Scientist: The target is 3-oxoacyl-ACP reductase from a Clostridiales bacterium: MKSVITGASGAIGGAIAKAFAKRGDNLALLYNANEESVRALAEEVAAYGVMVVVKKVDLQDAVATEAALAELEREFGAPDVLVNAAGVSVVGPVFDTSAEDWDRVFAVNARSVFLCSKWAARNMIYGGKIVSISSIWGSRPASCEAAYAASKAAVESFTKSFAKEVGSLGITVNAIAAGMIDTKMNACFTAEEKAAFVENLAVKRIGTPEDVANAALFLTGEGASYISGAVLSVDGGM

The starting design is a 76-residue minibinder: MSDSDVIRFRLKNGKELEIDLERIRKVLAESDDPDEALVSLFRFYIRMIYLFGGSDSEGLQELQDAMREMRRERRR

Co-folded model of the target and the binder:
Amino acid sequence: MKSVITGASGAIGGAIAKAFAKRGDNLALLYNANEESVRALAEEVAAYGVMVVVKKVDLQDAVATEAALAELEREFGAPDVLVNAAGVSVVGPVFDTSAEDWDRVFAVNARSVFLCSKWAARNMIYGGKIVSISSIWGSRPASCEAAYAASKAAVESFTKSFAKEVGSLGITVNAIAAGMIDTKMNACFTAEEKAAFVENLAVKRIGTPEDVANAALFLTGEGASYISGAVLSVDGGM
Amino acid sequence: MSDSDVIRFRLKNGKELEIDLERIRKVLAESDDPDEALVSLFRFYIRMIYLFGGSDSEGLQELQDAMREMRRERRR
């Protein structure tokens, strides 16, 4: 299989890349910043004996995104799988959120999903799988996350609508709504803070990037061919 | 002002959680990407208050005020 992953330098995107390489997928890893992280990832996953292409793209730029996808088509070919894992956050009251912050969040979190999914589906002439990383906060937003939550709600709605359009082409379109996922920032939180959070989960641990990657493996496997338009919560029963 | 460096909020189970703002400032000062670290830290606390806080709107307001202050400090 050939799999394209946006946000590959992030914790979730990186875990998905590792899981897919272990499955034997050839990978195209799209990133914008942190070239060292994505290059280290590419070396690690290449050890599984798969082809790895790395492509820098600023998903805030629609023209650059479309150009990068056209180049990727020539260098990597038609994808069997697309994972939309790129995302940015903004936090603060609406009254402190600039129009520029709003536009940036939507361009990266929502418009890039539209552009990449459109491109992928046009090239999936033998069918395929599209999975987008959403958040439980898209349907259950907290205070001070309006732009972020709205962008993730848009991803979920796009997923449901696009699944209906491309199902007859043998393409499934699903989303993973992630809960609290353990990332590099966990070192910043005290043991008491972590314990307080875990006490309120049904599954008594914080989720890992690998928990999300396992869901992505399932949704992109043959066993998931009748699952389309779904939003799968990976949130420990929160 | 050390008294203004701690935010306390009450969880639904009756326990009180303390957020140490000076620790957060140190994390930001040592971070390679302080703006992203600020977003990640305050997002975690806002979500905790939303999910697990009682009716403690004072803790949320204090957290918002602290976030505004830290953003101002970083612009200087």

How does it sit?

Colleague: Its second helix supplies most of the interface, lying against the target's Val91, Trp137, Cys144, Phe189 and Phe197. The first and third helices flank it, forming salt bridges to target Glu193 and Asp96. Every structure and outcome here reflects a prediction, not a laboratory measurement.

Scientist: What does Arg43Tyr do in the second helix?

Colleague: It is predicted to weaken binding. Arginine hydrogen-bonds to target Ser89 and rests against Glu145. Tyrosine's placement is uncertain, so a poor fit for its rigid ring is only a guess.

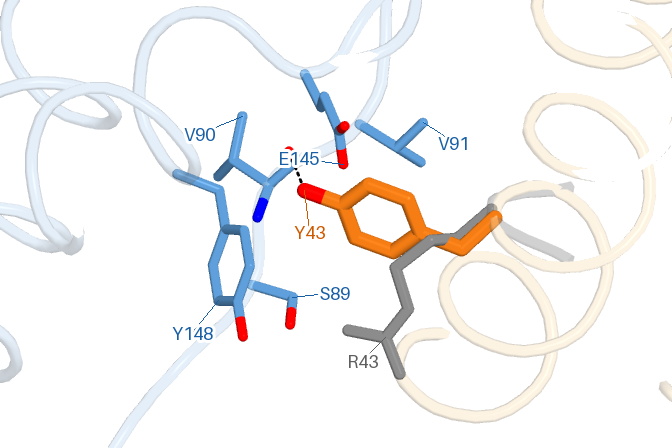
Arg43Tyr near Ser89 and Glu145, with the old side chain gray, the new one orange and target residues blue. Dashes in these pictures mark polar contacts in a single prediction; the discussion ignores those that don't recur across predictions.

Scientist: And Ile46Phe, a turn along?

Colleague: Predicted affinity rises, making this variant the working design. Phenylalanine keeps isoleucine's contact with target Cys144 and also reaches Val91, probably covering more nonpolar surface, although binder Tyr50 loses target Pro141.

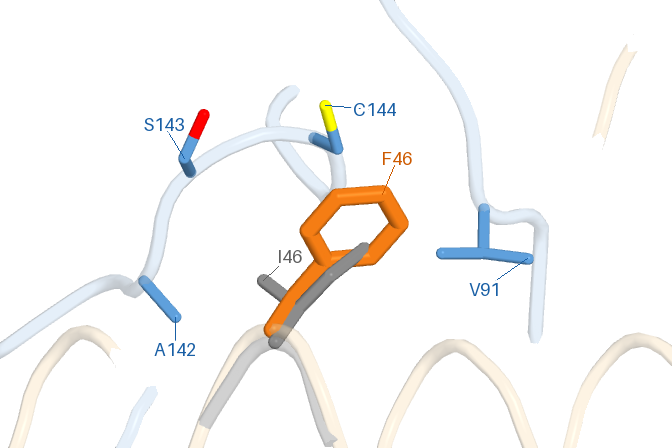
Ile46Phe beside target Val91 and Cys144.

Scientist: What about Val27Leu in the first helix?

Colleague: The prediction is about level, so valine stays. Both side chains touch target Cys188, and the extra carbon finds no new partner.

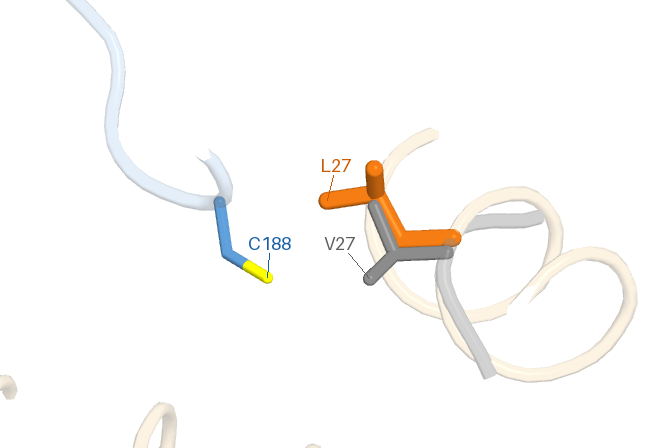
Val27Leu next to target Cys188.

Scientist: How does Phe44Arg fare in the second helix?

Colleague: It comes out behind in the prediction and is dropped. Phenylalanine nestles among target Met180, Phe189, Glu193 and Phe197. Arginine keeps both aromatic neighbors and hydrogen-bonds to Asn186, but loses the others, while binder Met48 and Leu51 also lose contacts. This largely greasy site seems ill-suited to a charge.

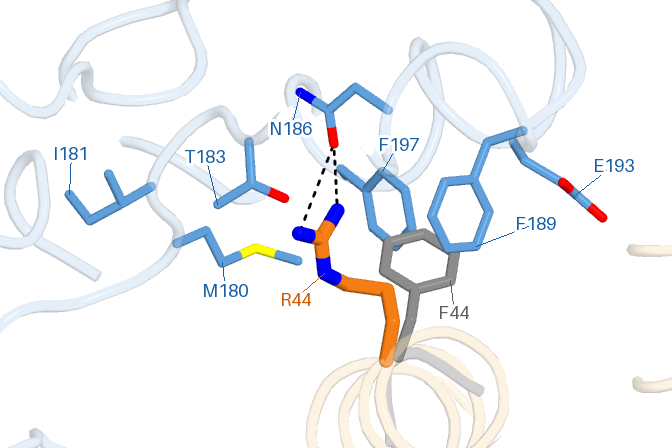
Phe44Arg among target Met180, Asn186, Phe189 and Phe197.

Scientist: And Arg68Gln, in the third helix?

Colleague: The modelled interaction gets weaker, so arginine remains. Its packing and salt bridge with target Asp96 give way to a hydrogen bond, suggesting that a neutral amide cannot replace the charge pairing.

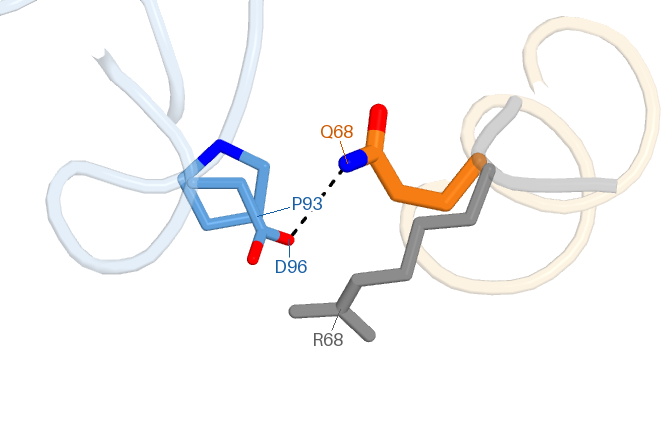
Arg68Gln with target Pro93 and Asp96.

Scientist: Suppose Arg47Ile and Tyr50Val in the second helix accompany Leu60Ser in the third?

Colleague: That variant is expected to be a weaker binder and is set aside. Position 47 keeps target Trp137 and gains Phe197, but forfeits its Glu145 salt bridge, though binder Arg43 forms one instead. Valine holds target Ala142 while losing Trp137 and Arg140, and serine only grazes Ser143. The blame cannot be assigned to one mutation.

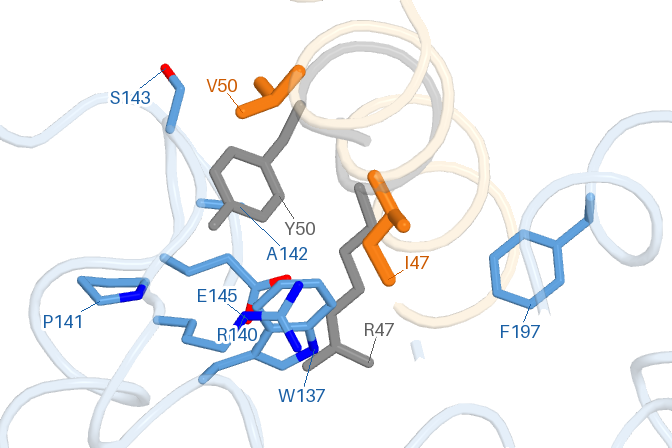
Arg47Ile and Tyr50Val around target Trp137, Ala142 and Glu145.

Scientist: What happens with Arg71Leu in the third helix?

Colleague: Predicted affinity falls, and arginine is retained. It donates a hydrogen bond to the backbone of target Val91, whereas leucine cannot and finds no lasting partner. New contacts elsewhere apparently fail to compensate.

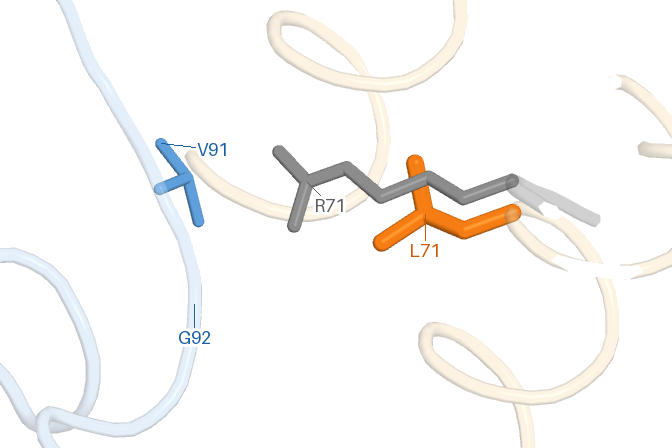
Arg71Leu near target Val91 and Gly92.

Scientist: And Leu51Phe, back in the second helix?

Colleague: Predicted binding hardly changes, so leucine stays. The ring preserves contacts with target Trp137 and Met238 but loses Phe197, and binder Tyr50 and Leu60 also shed contacts. Extra bulk brings no evident benefit.

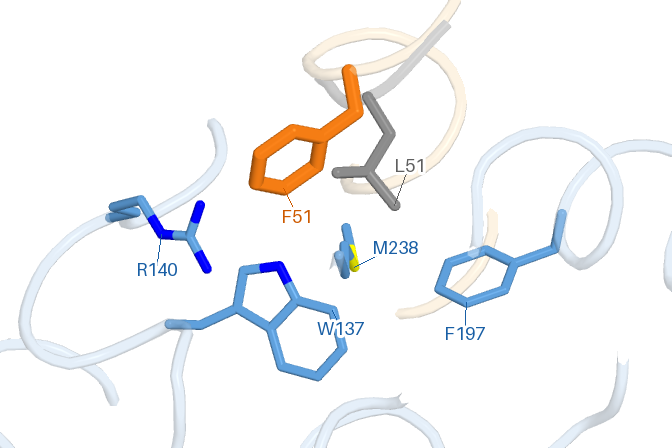
Leu51Phe among target Trp137, Phe197 and Met238.

Scientist: What about Phe52Thr next door?

Colleague: It is predicted to strengthen binding and joins Ile46Phe in the working design. Phenylalanine lies against target Phe197 and Asn200, while threonine merely brushes Ala196 and Asn200. Binder Leu51 now reaches Asn200, perhaps given more room, but the contacts don't fully explain the gain.

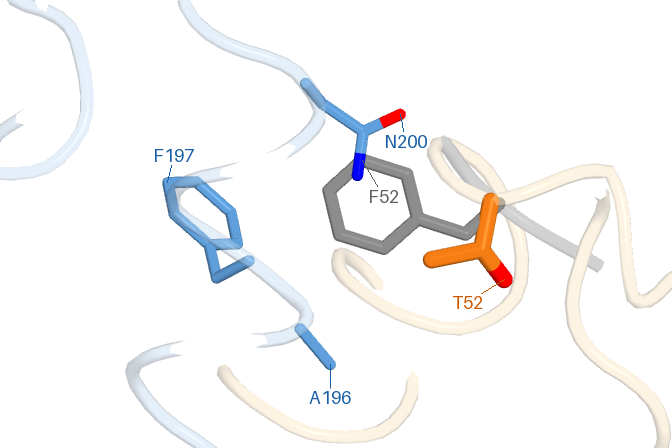
Phe52Thr beside target Ala196, Phe197 and Asn200.

Scientist: How does Arg43Gln compare?

Colleague: It roughly ties in the prediction and is not adopted here. Glutamine preserves the hydrogen bond to target Ser89, adds one to Glu145 and touches Val91. Given the tyrosine result, flexible hydrogen bonding may matter more than charge.

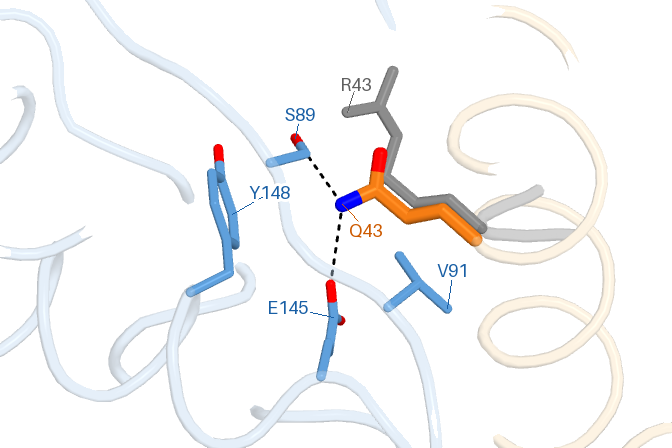
Arg43Gln with target Ser89, Val91 and Glu145.

Scientist: And Met48Leu, in the same helix?

Colleague: Expected affinity holds steady, leaving the working design unchanged. Leucine, nonpolar like methionine, keeps target Phe197 and adds Ala196 without apparent advantage.

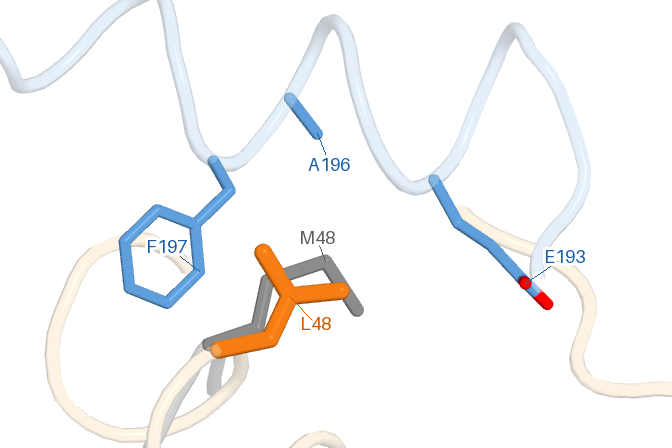
Met48Leu near target Ala196 and Phe197.

Scientist: What if Arg43Gln and Met48Leu come with Met67Leu in the third helix?

Colleague: The modelled interaction gets stronger, and all three are carried forward. Gln43 hydrogen-bonds to target Ser89 and Glu145, Leu48 meets target Ala196 and Phe197, and Leu67 keeps target Val91 while releasing Gly92. Binder Val39 and Phe42 gain target Val90 and Val91 respectively, suggesting a snugger fit along that loop. Met67Leu has no variant of its own, so credit belongs to the combination.

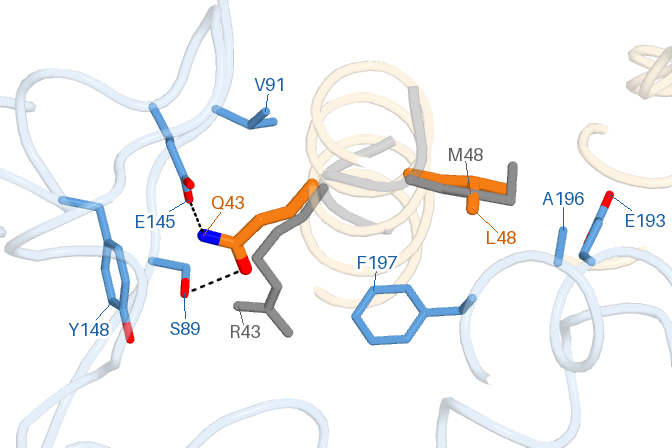
Arg43Gln and Met48Leu with target Ser89, Glu145, Ala196 and Phe197.

Scientist: How about Arg23Asn, Phe46Met and Leu60Ser, one in each helix?

Colleague: Together they come out behind in the prediction, and none is kept. Asparagine gives up arginine's salt bridge to target Glu193, hydrogen bond to the Cys188 backbone and contact with Thr190. Methionine retains target Cys144 but loses Val91, and serine scarcely reaches Ser143. Any of these losses could contribute.

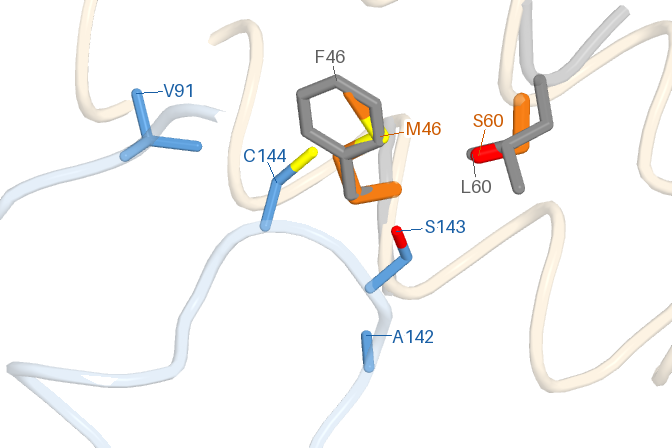
Phe46Met and Leu60Ser around target Val91, Ser143 and Cys144.

Scientist: What does Ser40Met do in the second helix?

Colleague: Modelled binding is much the same, so serine remains. Either residue leans on target Met185, and the longer chain reaches nothing new.

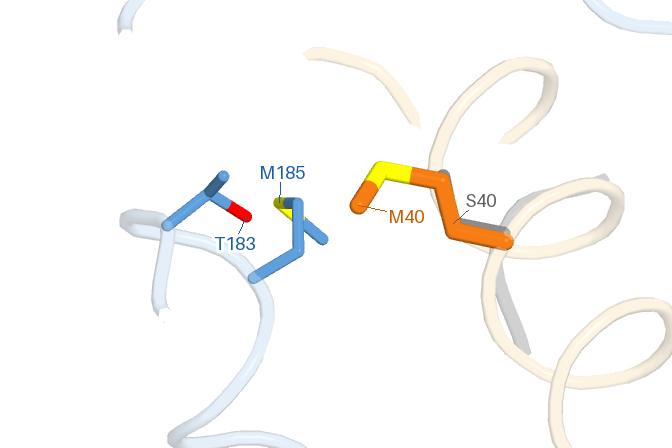
Ser40Met beside target Thr183 and Met185.

Scientist: And Tyr50Trp, further along?

Colleague: It makes little difference to predicted affinity, and tyrosine stays. Tryptophan keeps target Trp137 and Ala142 and adds Arg140, but binder Leu51 loses Trp137, possibly offsetting that gain.

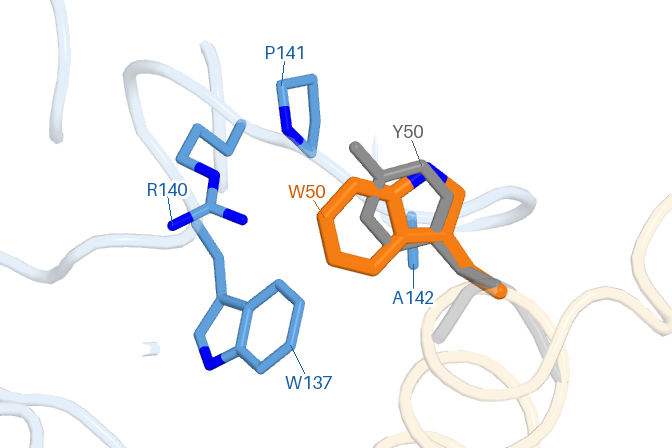
Tyr50Trp near target Trp137, Arg140 and Ala142.

Scientist: Which design is best overall?

Colleague: The one carrying Arg43Gln, Ile46Phe, Met48Leu, Phe52Thr and Met67Leu. Its interface is confidently modelled, and it is expected to be a far stronger binder than the start.

Its sequence is: MSDSDVIRFRLKNGKELEIDLERIRKVLAESDDPDEALVSLFQFYFRLIYLTGGSDSEGLQELQDALREMRRERRR

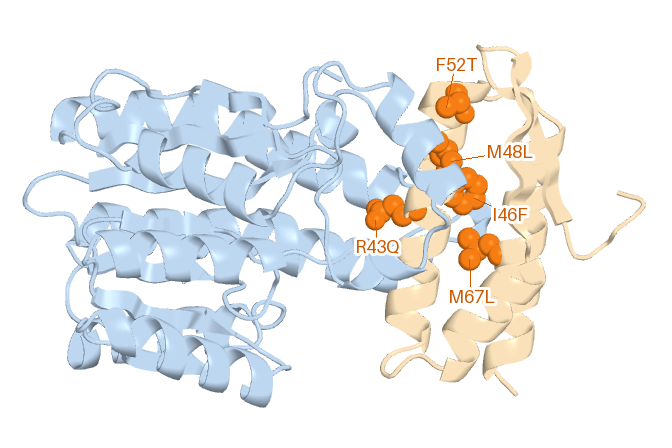
The final complex, with the target pale blue, the binder pale orange and side chains that differ from the start as orange spheres.

Scientist: So what does this target want from a binder?

Colleague: The predictions favor a central helix with an aromatic core: binder Phe44 against target Met180, Phe189 and Phe197, and binder Phe46 spanning target Val91 and Cys144. Leucines serve at 48, 51 and 67, either tyrosine or tryptophan at 50, and the smaller threonine over phenylalanine at 52.

They also favor a flexible hydrogen bonder at 43, and arginines at 68 and 71 for target Asp96 and the Val91 backbone. Binder Arg23, Arg47 and Leu60 look worth keeping, though that evidence comes only from combined mutations. Extra bulk at 27, 40 or 51 brings no predicted benefit, and the predictions argue against tyrosine at 43, arginine at 44 and removing the salt bridge at 68.